# A Nanobody on a Tyrosine-Rich Sheet: Reading an Interface One Residue at a Time

Our target is a YD repeat-containing protein from *Winogradskyella epiphytica*, possibly one domain of it. The family is named for a recurring tyrosine-aspartate motif.

Target sequence: MLDRYTATYDGNGNITQLIDEEYINGNWELYGKDVYSYDANNRIIKTEYQIWNGSAWISDGLITYTIDANGNKTLFDRNL

The binder is a nanobody, a single antibody domain that reaches its target mainly through three loops.

Starting design: EVQLVESGGGLVQAGGSLRLSCVASGIKYPSRLMAWYRQPPGNERDWVATIIVDQTTYADSVKGRFTVSRDNAKNTLYLQMNSLEPEDTATYYCWDEFHSIWGQGTLVTVSS

Backbone model:
């Protein structure tokens, strides 16, 4: 399976979105999207996984974190 | 259970180089996003670099000096650190985003 990836960045250089396309029958077709959120210190606090159903992006998973005073990810909600 | 083990830290003189490894065990497939963080003594953990599939991003303080790479056959993430400076002194942590785990860290000390 041949994939290609397209990234979107915020003003701090963080990757906020990654789109995965598959090459199917001579065409690049949408498959998946990762959406990343960051705190004020550029640490990931949330990832949403989405999948293309042919007409819309639908949620396919979610990971969230809490960042403690030492920068450790100490609490997360993981729904995959 | 998924585990990350960092290695390769140590004492190095300013201007020197060091290569860190992060070996993942207990995984079925590599996470698309992995990252390096570091915690300088007495400070919070700071982001260093991220690799998403084959695309890499770096904190401004390490651009041009550090390179992240991965070998999926060995489930290993690397950080090549060149032109090291005393402010690079920190415990370096590997992060696997999909599995939501940290390694235990490897200490890098850069002396002047």
């Amino acid at each position: 399976m041949l994939d290609r990836y397209t990234a979107t960045y915020d003003g701090n250089g963080n990757i906020t979105q990654l789109i995965d396309e598959e090459y199917i029958n001579g065409n690049w077709e949408l498959y998946g999207k990762d959406v990343y959120s960051y705190d004020a210190n550029n640490r990931i606090i949330k990832t949403e996984y989405q999948i293309w159903n042919g007409s819309a992006w639908i949620s396919d998973g979610l990971i969230t974190y809490t960042i403690d005073a030492n920068g450790n990810k100490t609490l997360f909600d993981r729904n995959l | 259970e998924v585990q990350l083990v960092e290695s390769g830290g140590g004492l190095v003189q300013a201007g020197g180089s060091l290569r860190l490894s992060c070996v993942a065990s207990g995984i079925k497939y590599p996470s698309r996003l992995m990252a390096w963080y570091r915690q300088p003594p007495g400070n919070e953990r700071d982001w260093v670099a991220t690799i998403i599939v084959d695309q890499t991003t770096y904190a401004d303080s390490v651009k041009g000096r550090f390179t992240v790479s991965r070998d999926n056959a060995k489930n290993t993430l690397y950080l090549q650190m060149n032109s090291l400076e005393p402010e690079d002194t920190a415990t370096y942590y590997c992060w696997d985003e999909f599995h939501s785990i940290w390694g235990q860290g490897t200490l890098v000390t850069v002396s002047s």

Residues are numbered sequentially along each chain. Keep one thing in mind throughout: the structures and the binding outcomes here all come out of a model, and nothing has been measured.

How does the starting design sit? Its loops lie across strands rich in tyrosine. In the first loop, binder R32 forms a salt bridge with target D34, and L33 rests on target Y36 and I44. In the second, I52 reaches target I15, L18 and Y36, while Q55 and T57 sit nearby. The third loop brings W95, E97, F98 and S100 to target residues including T47, Y49, Y65 and R78. Framework residues Y37, E44 and R45 hold the edge around target R43 and N70.

Each design below changes one residue of the parent sequence, meaning the best design so far.

## The third loop, position 97

We begin with an acid in the third loop, and the replacement E97->W. When it is introduced, the complex with the target is predicted to be far weaker, so the parent sequence stays. E97 hydrogen-bonds to target T47 and Y49, and its backbone bonds to Y65. For W97 the model finds no placement it trusts, so there are no new contacts to read. A likely reason is that a large aromatic cannot replace a small acid among these polar partners.

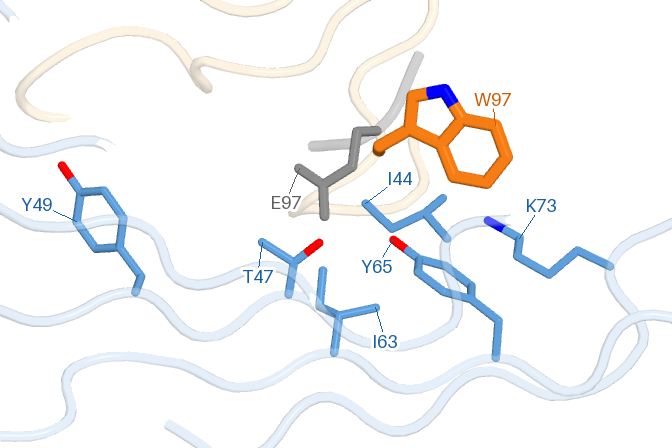
Close-up of E97->W, with the old side chain in gray, the new one in orange and target residues I44, T47, Y49, I63, Y65 and K73 in blue. The close-ups each come from a single predicted structure, whose polar contacts are dashed; only those that persist from model to model count as bonds in the text.

## The second loop, positions 52 and 55

Next comes the second loop, with I52->P. The binder bearing this replacement is predicted to stick to the target far worse than the parent sequence, which is kept. I52 nestles against target I15, L18 and Y36. With P52, the model again gives no reliable pose. Proline restricts the backbone, which may disturb the loop.

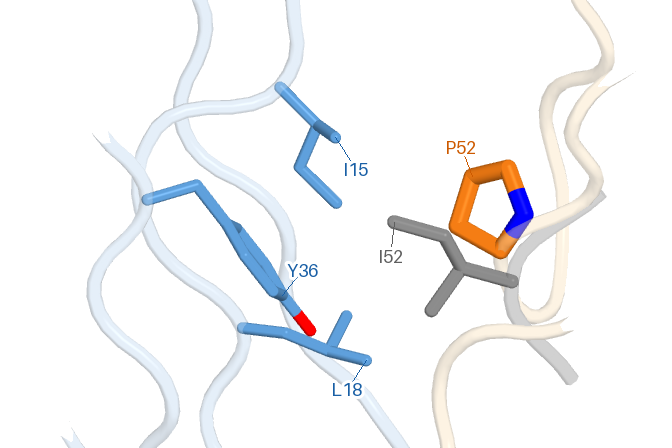
Close-up of I52->P, with target residues I15, L18 and Y36.

Three residues along, we try Q55->V. By prediction, it likely leaves complex formation about where it was, and the parent sequence stands. Q55 hydrogen-bonds to target Y9 and to the backbone of Y5. V55 gives up both and rests on target I15 instead. Perhaps the greasy contact makes up for the lost polar ones.

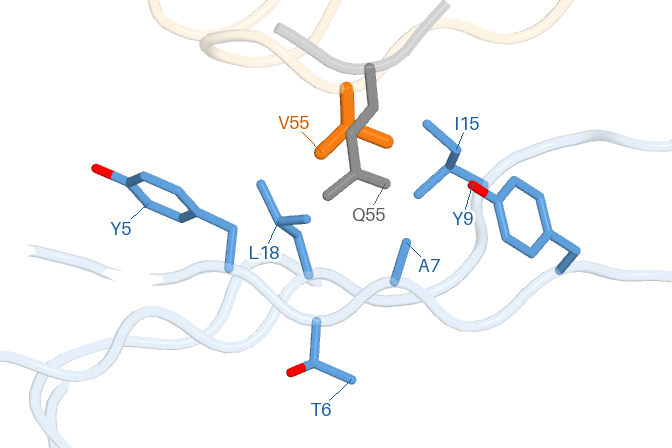
Close-up of Q55->V, with target residues Y5, T6, A7, Y9, I15 and L18.

## Between the first loop and the third

Now the first loop, and a subtle swap: L33->I. When it is introduced, the complex is predicted to be weaker, and the parent sequence remains. L33 lies against target Y36 and I44. I33 has the same greasy character in a different shape, yet the model offers no dependable pose, so the contacts cannot tell us why.

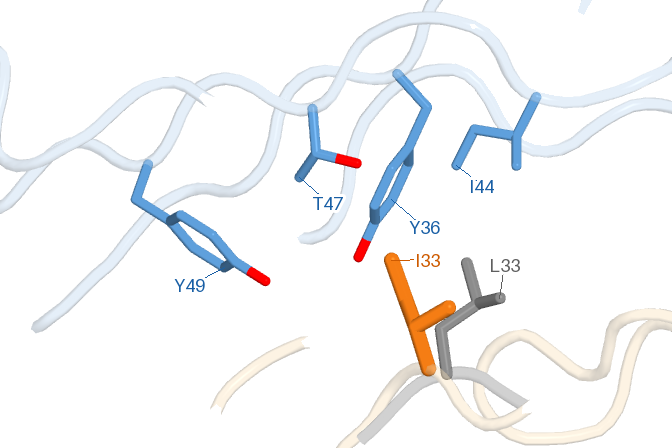
Close-up of L33->I, with target residues Y36, I44, T47 and Y49.

Back in the third loop, consider S100->H. The binder bearing it is predicted to stick to the target about as well as the parent sequence, which we keep. S100 hydrogen-bonds to target Y65 and touches F76; H100 makes only slight contact with target R78. The whole pose shifts: binder E44 loses its salt bridge with target R43, while R32 gains one with target D20. These exchanges may roughly cancel.

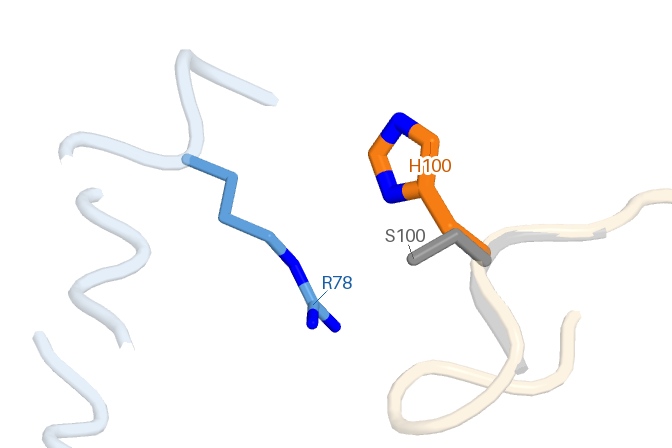
Close-up of S100->H, the old binder laid onto the new pose, with target residue R78.

Position 97 returns, this time with a shorter acid: E97->D. The model suggests that this replacement likely favors complex formation, and it is carried forward into the parent sequence. D97 keeps the hydrogen bonds to target T47 and Y49 and adds one to Y65 through its side chain. Keeping the charge on a shorter side chain may suit this spot, but the pose also moves, and the E44 salt bridge to target R43 is lost, so the local contacts are not the whole story.

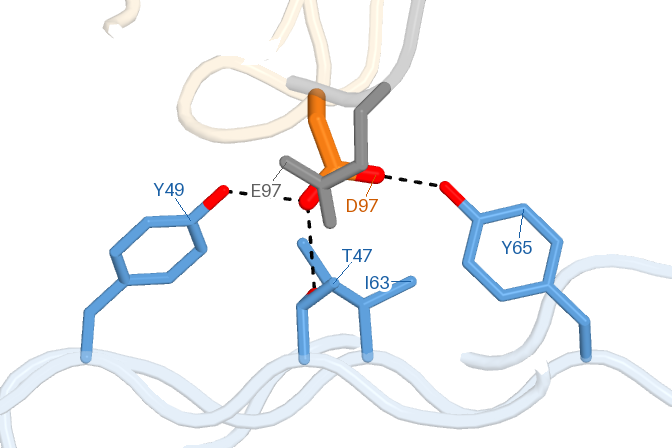
Close-up of E97->D, with target residues T47, Y49, I63 and Y65.

On this new parent sequence, we revisit the first loop with L33->F. When it is introduced, the complex is predicted to be about the same, and the parent sequence stays. L33 touches target Y36 and I44; F33 keeps both and adds T47. Evidently this greasy patch can take an aromatic ring, though the extra contact brings no predicted gain.

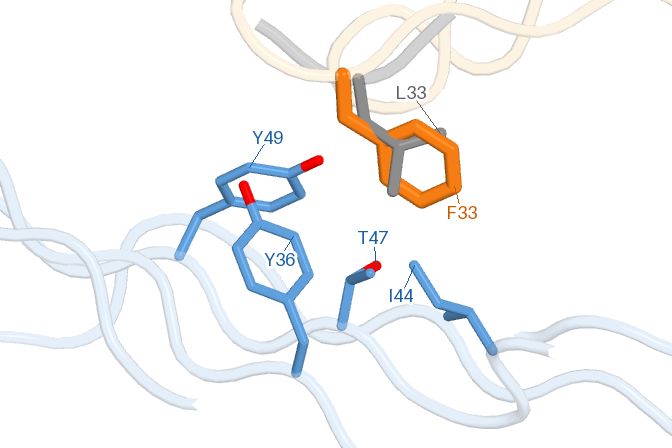
Close-up of L33->F, with target residues Y36, I44, T47 and Y49.

Then F98->L, in the third loop. The binder bearing it is expected to stick to the target about as well as the parent sequence, which is retained. F98 lies on target Y49 and D60, and its backbone bonds to R78. L98 loses only D60. Both side chains are hydrophobic, which may be enough here.

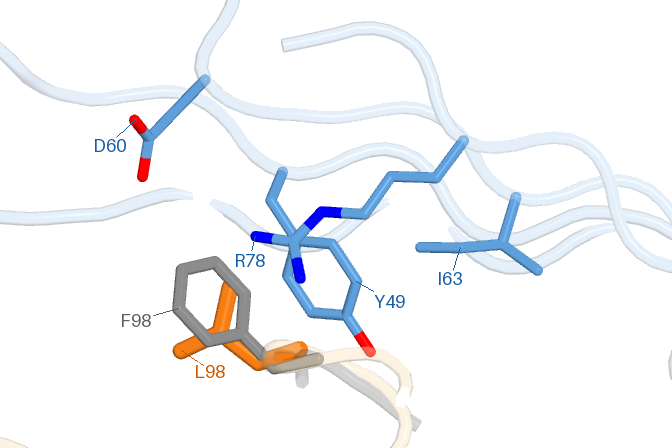
Close-up of F98->L, with target residues Y49, D60, I63 and R78.

Position 33 again, now with L33->Y. By prediction, it likely leaves complex formation roughly unaffected, so nothing is carried forward. Y33 keeps target Y36 and I44 and adds T47 and Y65. Elsewhere, binder Y37 lets go of target K73, and Q55 loses its bond to the backbone of G13. Local gains may be offset by those losses.

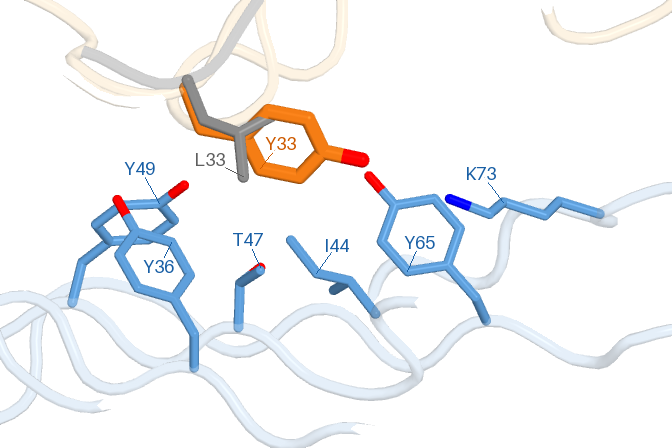
Close-up of L33->Y, with target residues Y36, I44, T47, Y49, Y65 and K73.

What about an aromatic in place of the new acid, D97->Y? When it is introduced, the complex is predicted to be far weaker, and D97 stays. The aspartate's bonds to target T47, Y49 and Y65 have no visible successor, because the model reaches no trustworthy pose. Tyrosine can hydrogen-bond, but it is bulky and lacks the acid's charge, which may be the trouble.

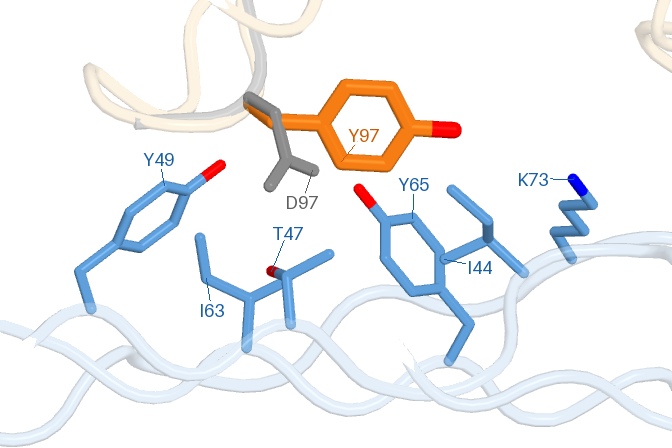
Close-up of D97->Y, the variant laid onto the earlier design's pose, with target residues I44, T47, Y49, I63, Y65 and K73.

One step along is F98->I. The binder bearing it is predicted to stick to the target about as well as the parent sequence, which is unchanged. I98 keeps target Y49 but loses D60 and the backbone bond to R78. Those two contacts therefore seem to carry little weight in the prediction.

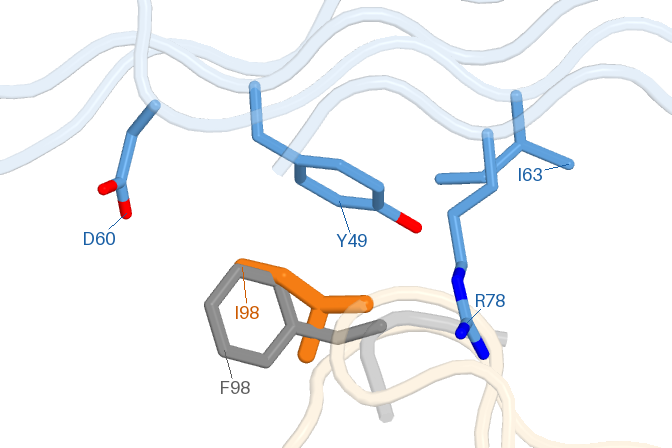
Close-up of F98->I, with target residues Y49, D60, I63 and R78.

## Position 55 beside target I15

We return to the second loop with Q55->L. The model says this replacement likely favors complex formation, and by a large margin, so L55 joins D97 in the parent sequence. Q55 now bonds to the backbone of target G13 and touches I15; L55 keeps only I15. A greasy side chain plausibly suits that greasy neighbor. But the pose shifts too, restoring the salt bridge between binder E44 and target R43, so the leucine contact alone may not explain the size of the change.

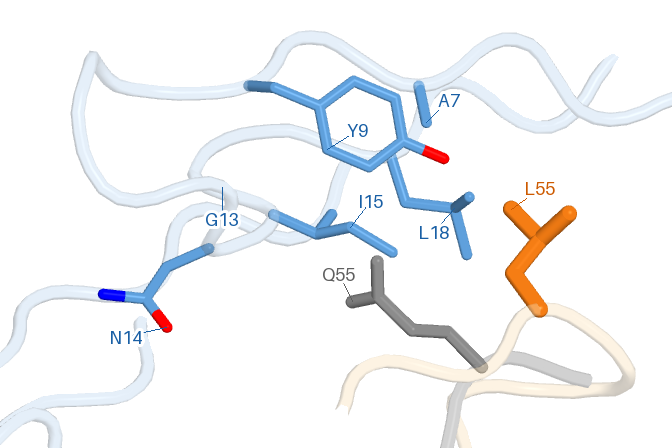
Close-up of Q55->L, with target residues A7, Y9, G13, N14, I15 and L18.

## Serine 100 and threonine 57

In this parent sequence, S100 hydrogen-bonds to target Y65 and R78. Take S100->R. When it is introduced, the complex is predicted to be far weaker, and the serine stays. R100 touches target I63 and R78 without those hydrogen bonds, and E44 loses its salt bridge to R43 as the pose shifts. Placing a positive charge beside target R78 is a likely problem.

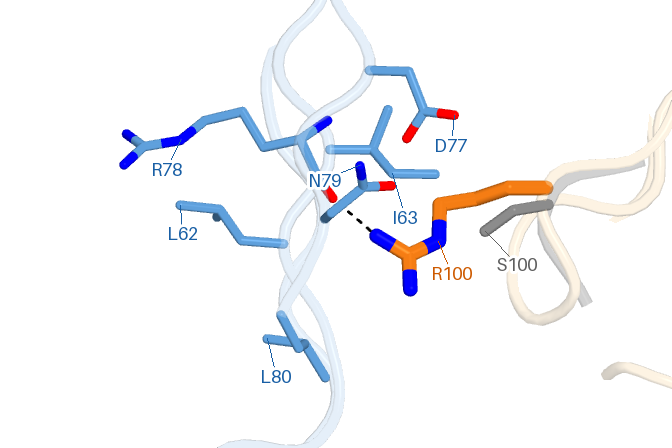
Close-up of S100->R, the old binder laid onto the new pose, with target residues L62, I63, D77, R78, N79 and L80.

The same position takes a ring in S100->F. The binder bearing it is predicted to stick to the target far worse than the parent sequence, which holds. F100 rests on target I63, D77 and R78, and again the pose shifts and the E44 salt bridge goes. Phenylalanine's side chain cannot make the serine's hydrogen bonds, and it is much larger.

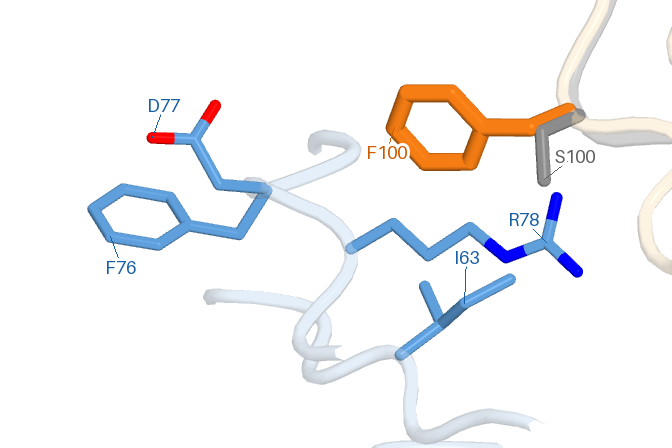
Close-up of S100->F, the old binder laid onto the new pose, with target residues I63, F76, D77 and R78.

In the second loop, we test T57->Y. By prediction, it likely disfavors complex formation strongly, and the parent sequence stays. T57 is a small residue against target I15; Y57 lands on target Y38 instead. The pose shifts, and the contacts of binder Y37 and E44 with target R43 disappear. Extra bulk is the simplest suspect.

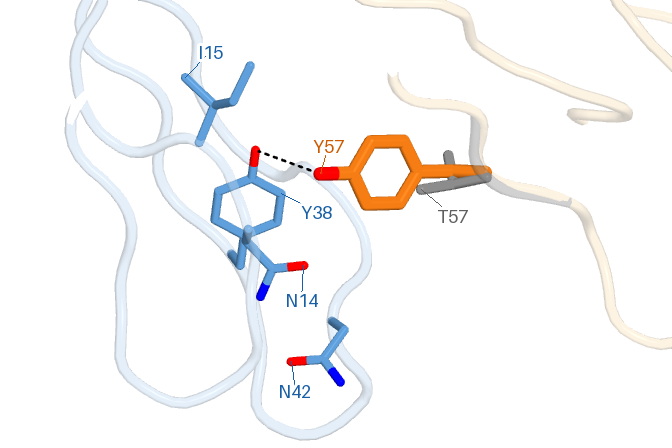
Close-up of T57->Y, the old binder laid onto the new pose, with target residues N14, I15, Y38 and N42.

## The third loop, end to end

W95->Y trades one aromatic for another. When it is introduced, the complex is predicted to be far weaker, so W95 remains. That is a puzzle: Y95 still touches target Y65 and K73, and even gains a hydrogen bond to Y65. Small losses appear elsewhere, at T57 and F98, but the contacts do not account for so large a drop.

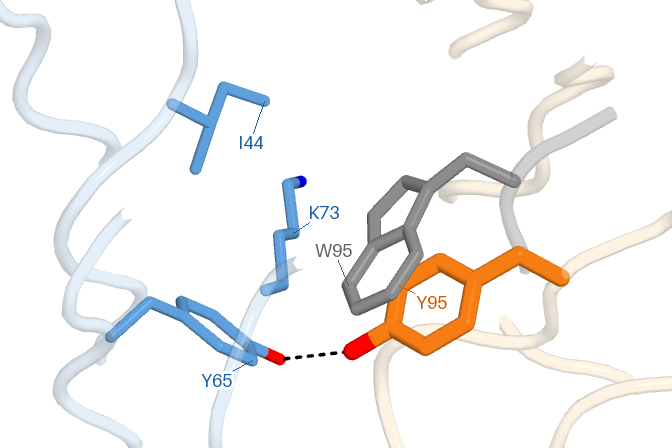
Close-up of W95->Y, with target residues I44, Y65 and K73.

F98->L gets a second hearing, on the current parent sequence. The binder bearing it is predicted to stick to the target about as well as that parent, which is kept. L98 holds target Y49 and the backbone bond to R78, losing only L80. As before, a smaller hydrophobic side chain seems sufficient.

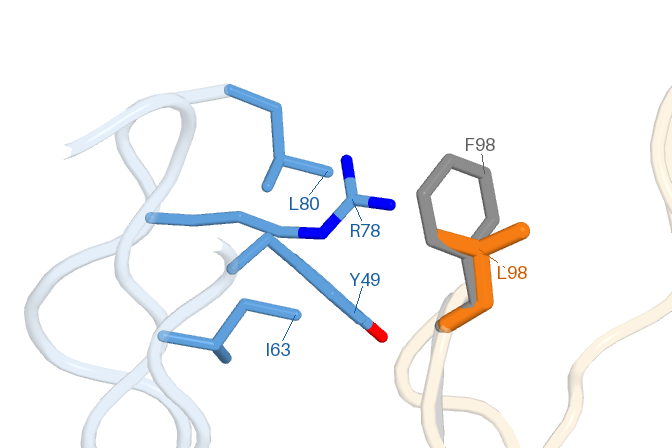
Close-up of F98->L, with target residues Y49, I63, R78 and L80.

Would a longer polar residue serve at 100? That is S100->Q. The model indicates that it likely disfavors complex formation, and strongly; the serine stays. Q100 touches target I63 and R78 but makes no hydrogen bond, and the pose shifts, breaking the E44 salt bridge to R43. Polarity alone does not seem to be enough, and size may matter.

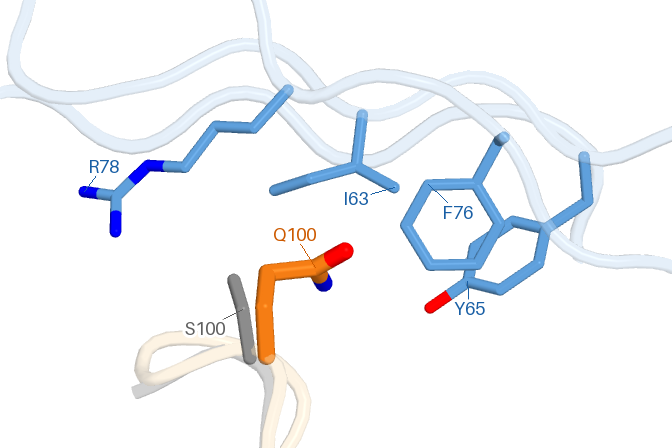
Close-up of S100->Q, the old binder laid onto the new pose, with target residues I63, Y65, F76 and R78.

Finally, D97->S. When it is introduced, the complex is predicted to be far weaker, and D97 is retained. The backbone bond to target Y65 survives, but the side-chain bonds to T47 and Y65 vanish. Serine is small and polar but uncharged, so the acid itself probably matters.

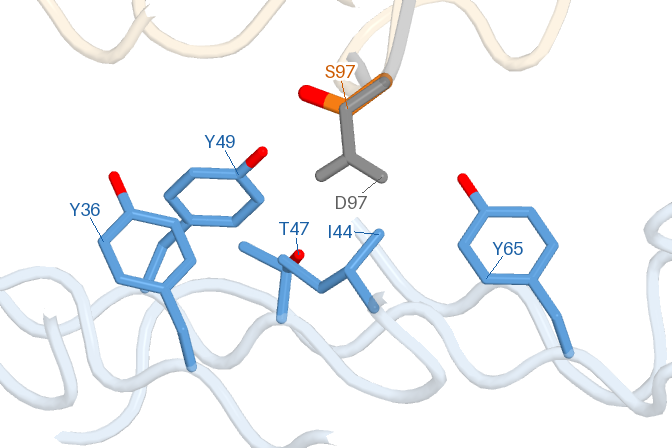
Close-up of D97->S, with target residues Y36, I44, T47, Y49 and Y65.

## The whole interface

The best design overall is the parent sequence carrying E97->D and Q55->L, predicted to bind far better than the starting design.

Final design: EVQLVESGGGLVQAGGSLRLSCVASGIKYPSRLMAWYRQPPGNERDWVATIIVDLTTYADSVKGRFTVSRDNAKNTLYLQMNSLEPEDTATYYCWDDFHSIWGQGTLVTVSS

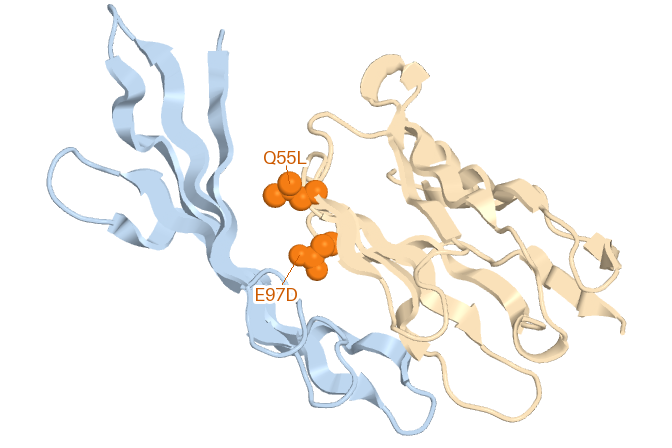
The whole final complex, with the target in pale blue, the binder in pale orange and the side chains that differ from the start as orange spheres.

So what does this target want from a binder? The predictions favor a short acid at 97, facing target T47 and Y65. Glutamate is workable but ranks lower, while tryptophan, tyrosine and serine all fare far worse.

At 55, beside target I15, they favor leucine. Valine merely matched glutamine, though on an earlier parent sequence, so greasiness alone is no guarantee.

At 100, they favor a small serine that can bond to target Y65 and R78. Arginine, phenylalanine and glutamine all look costly there; histidine was neutral, but only before the other two changes were in place.

Keep W95, even though its contacts do not fully say why, and keep T57 small. Avoid proline at 52, where isoleucine meets target I15 and Y36. Position 33 accepts leucine, phenylalanine or tyrosine, but not isoleucine, and 98 tolerates several hydrophobic side chains. At the framework edge, the salt bridge from binder E44 to target R43 is worth watching: it is missing in several of the weaker predictions, though never tested by itself.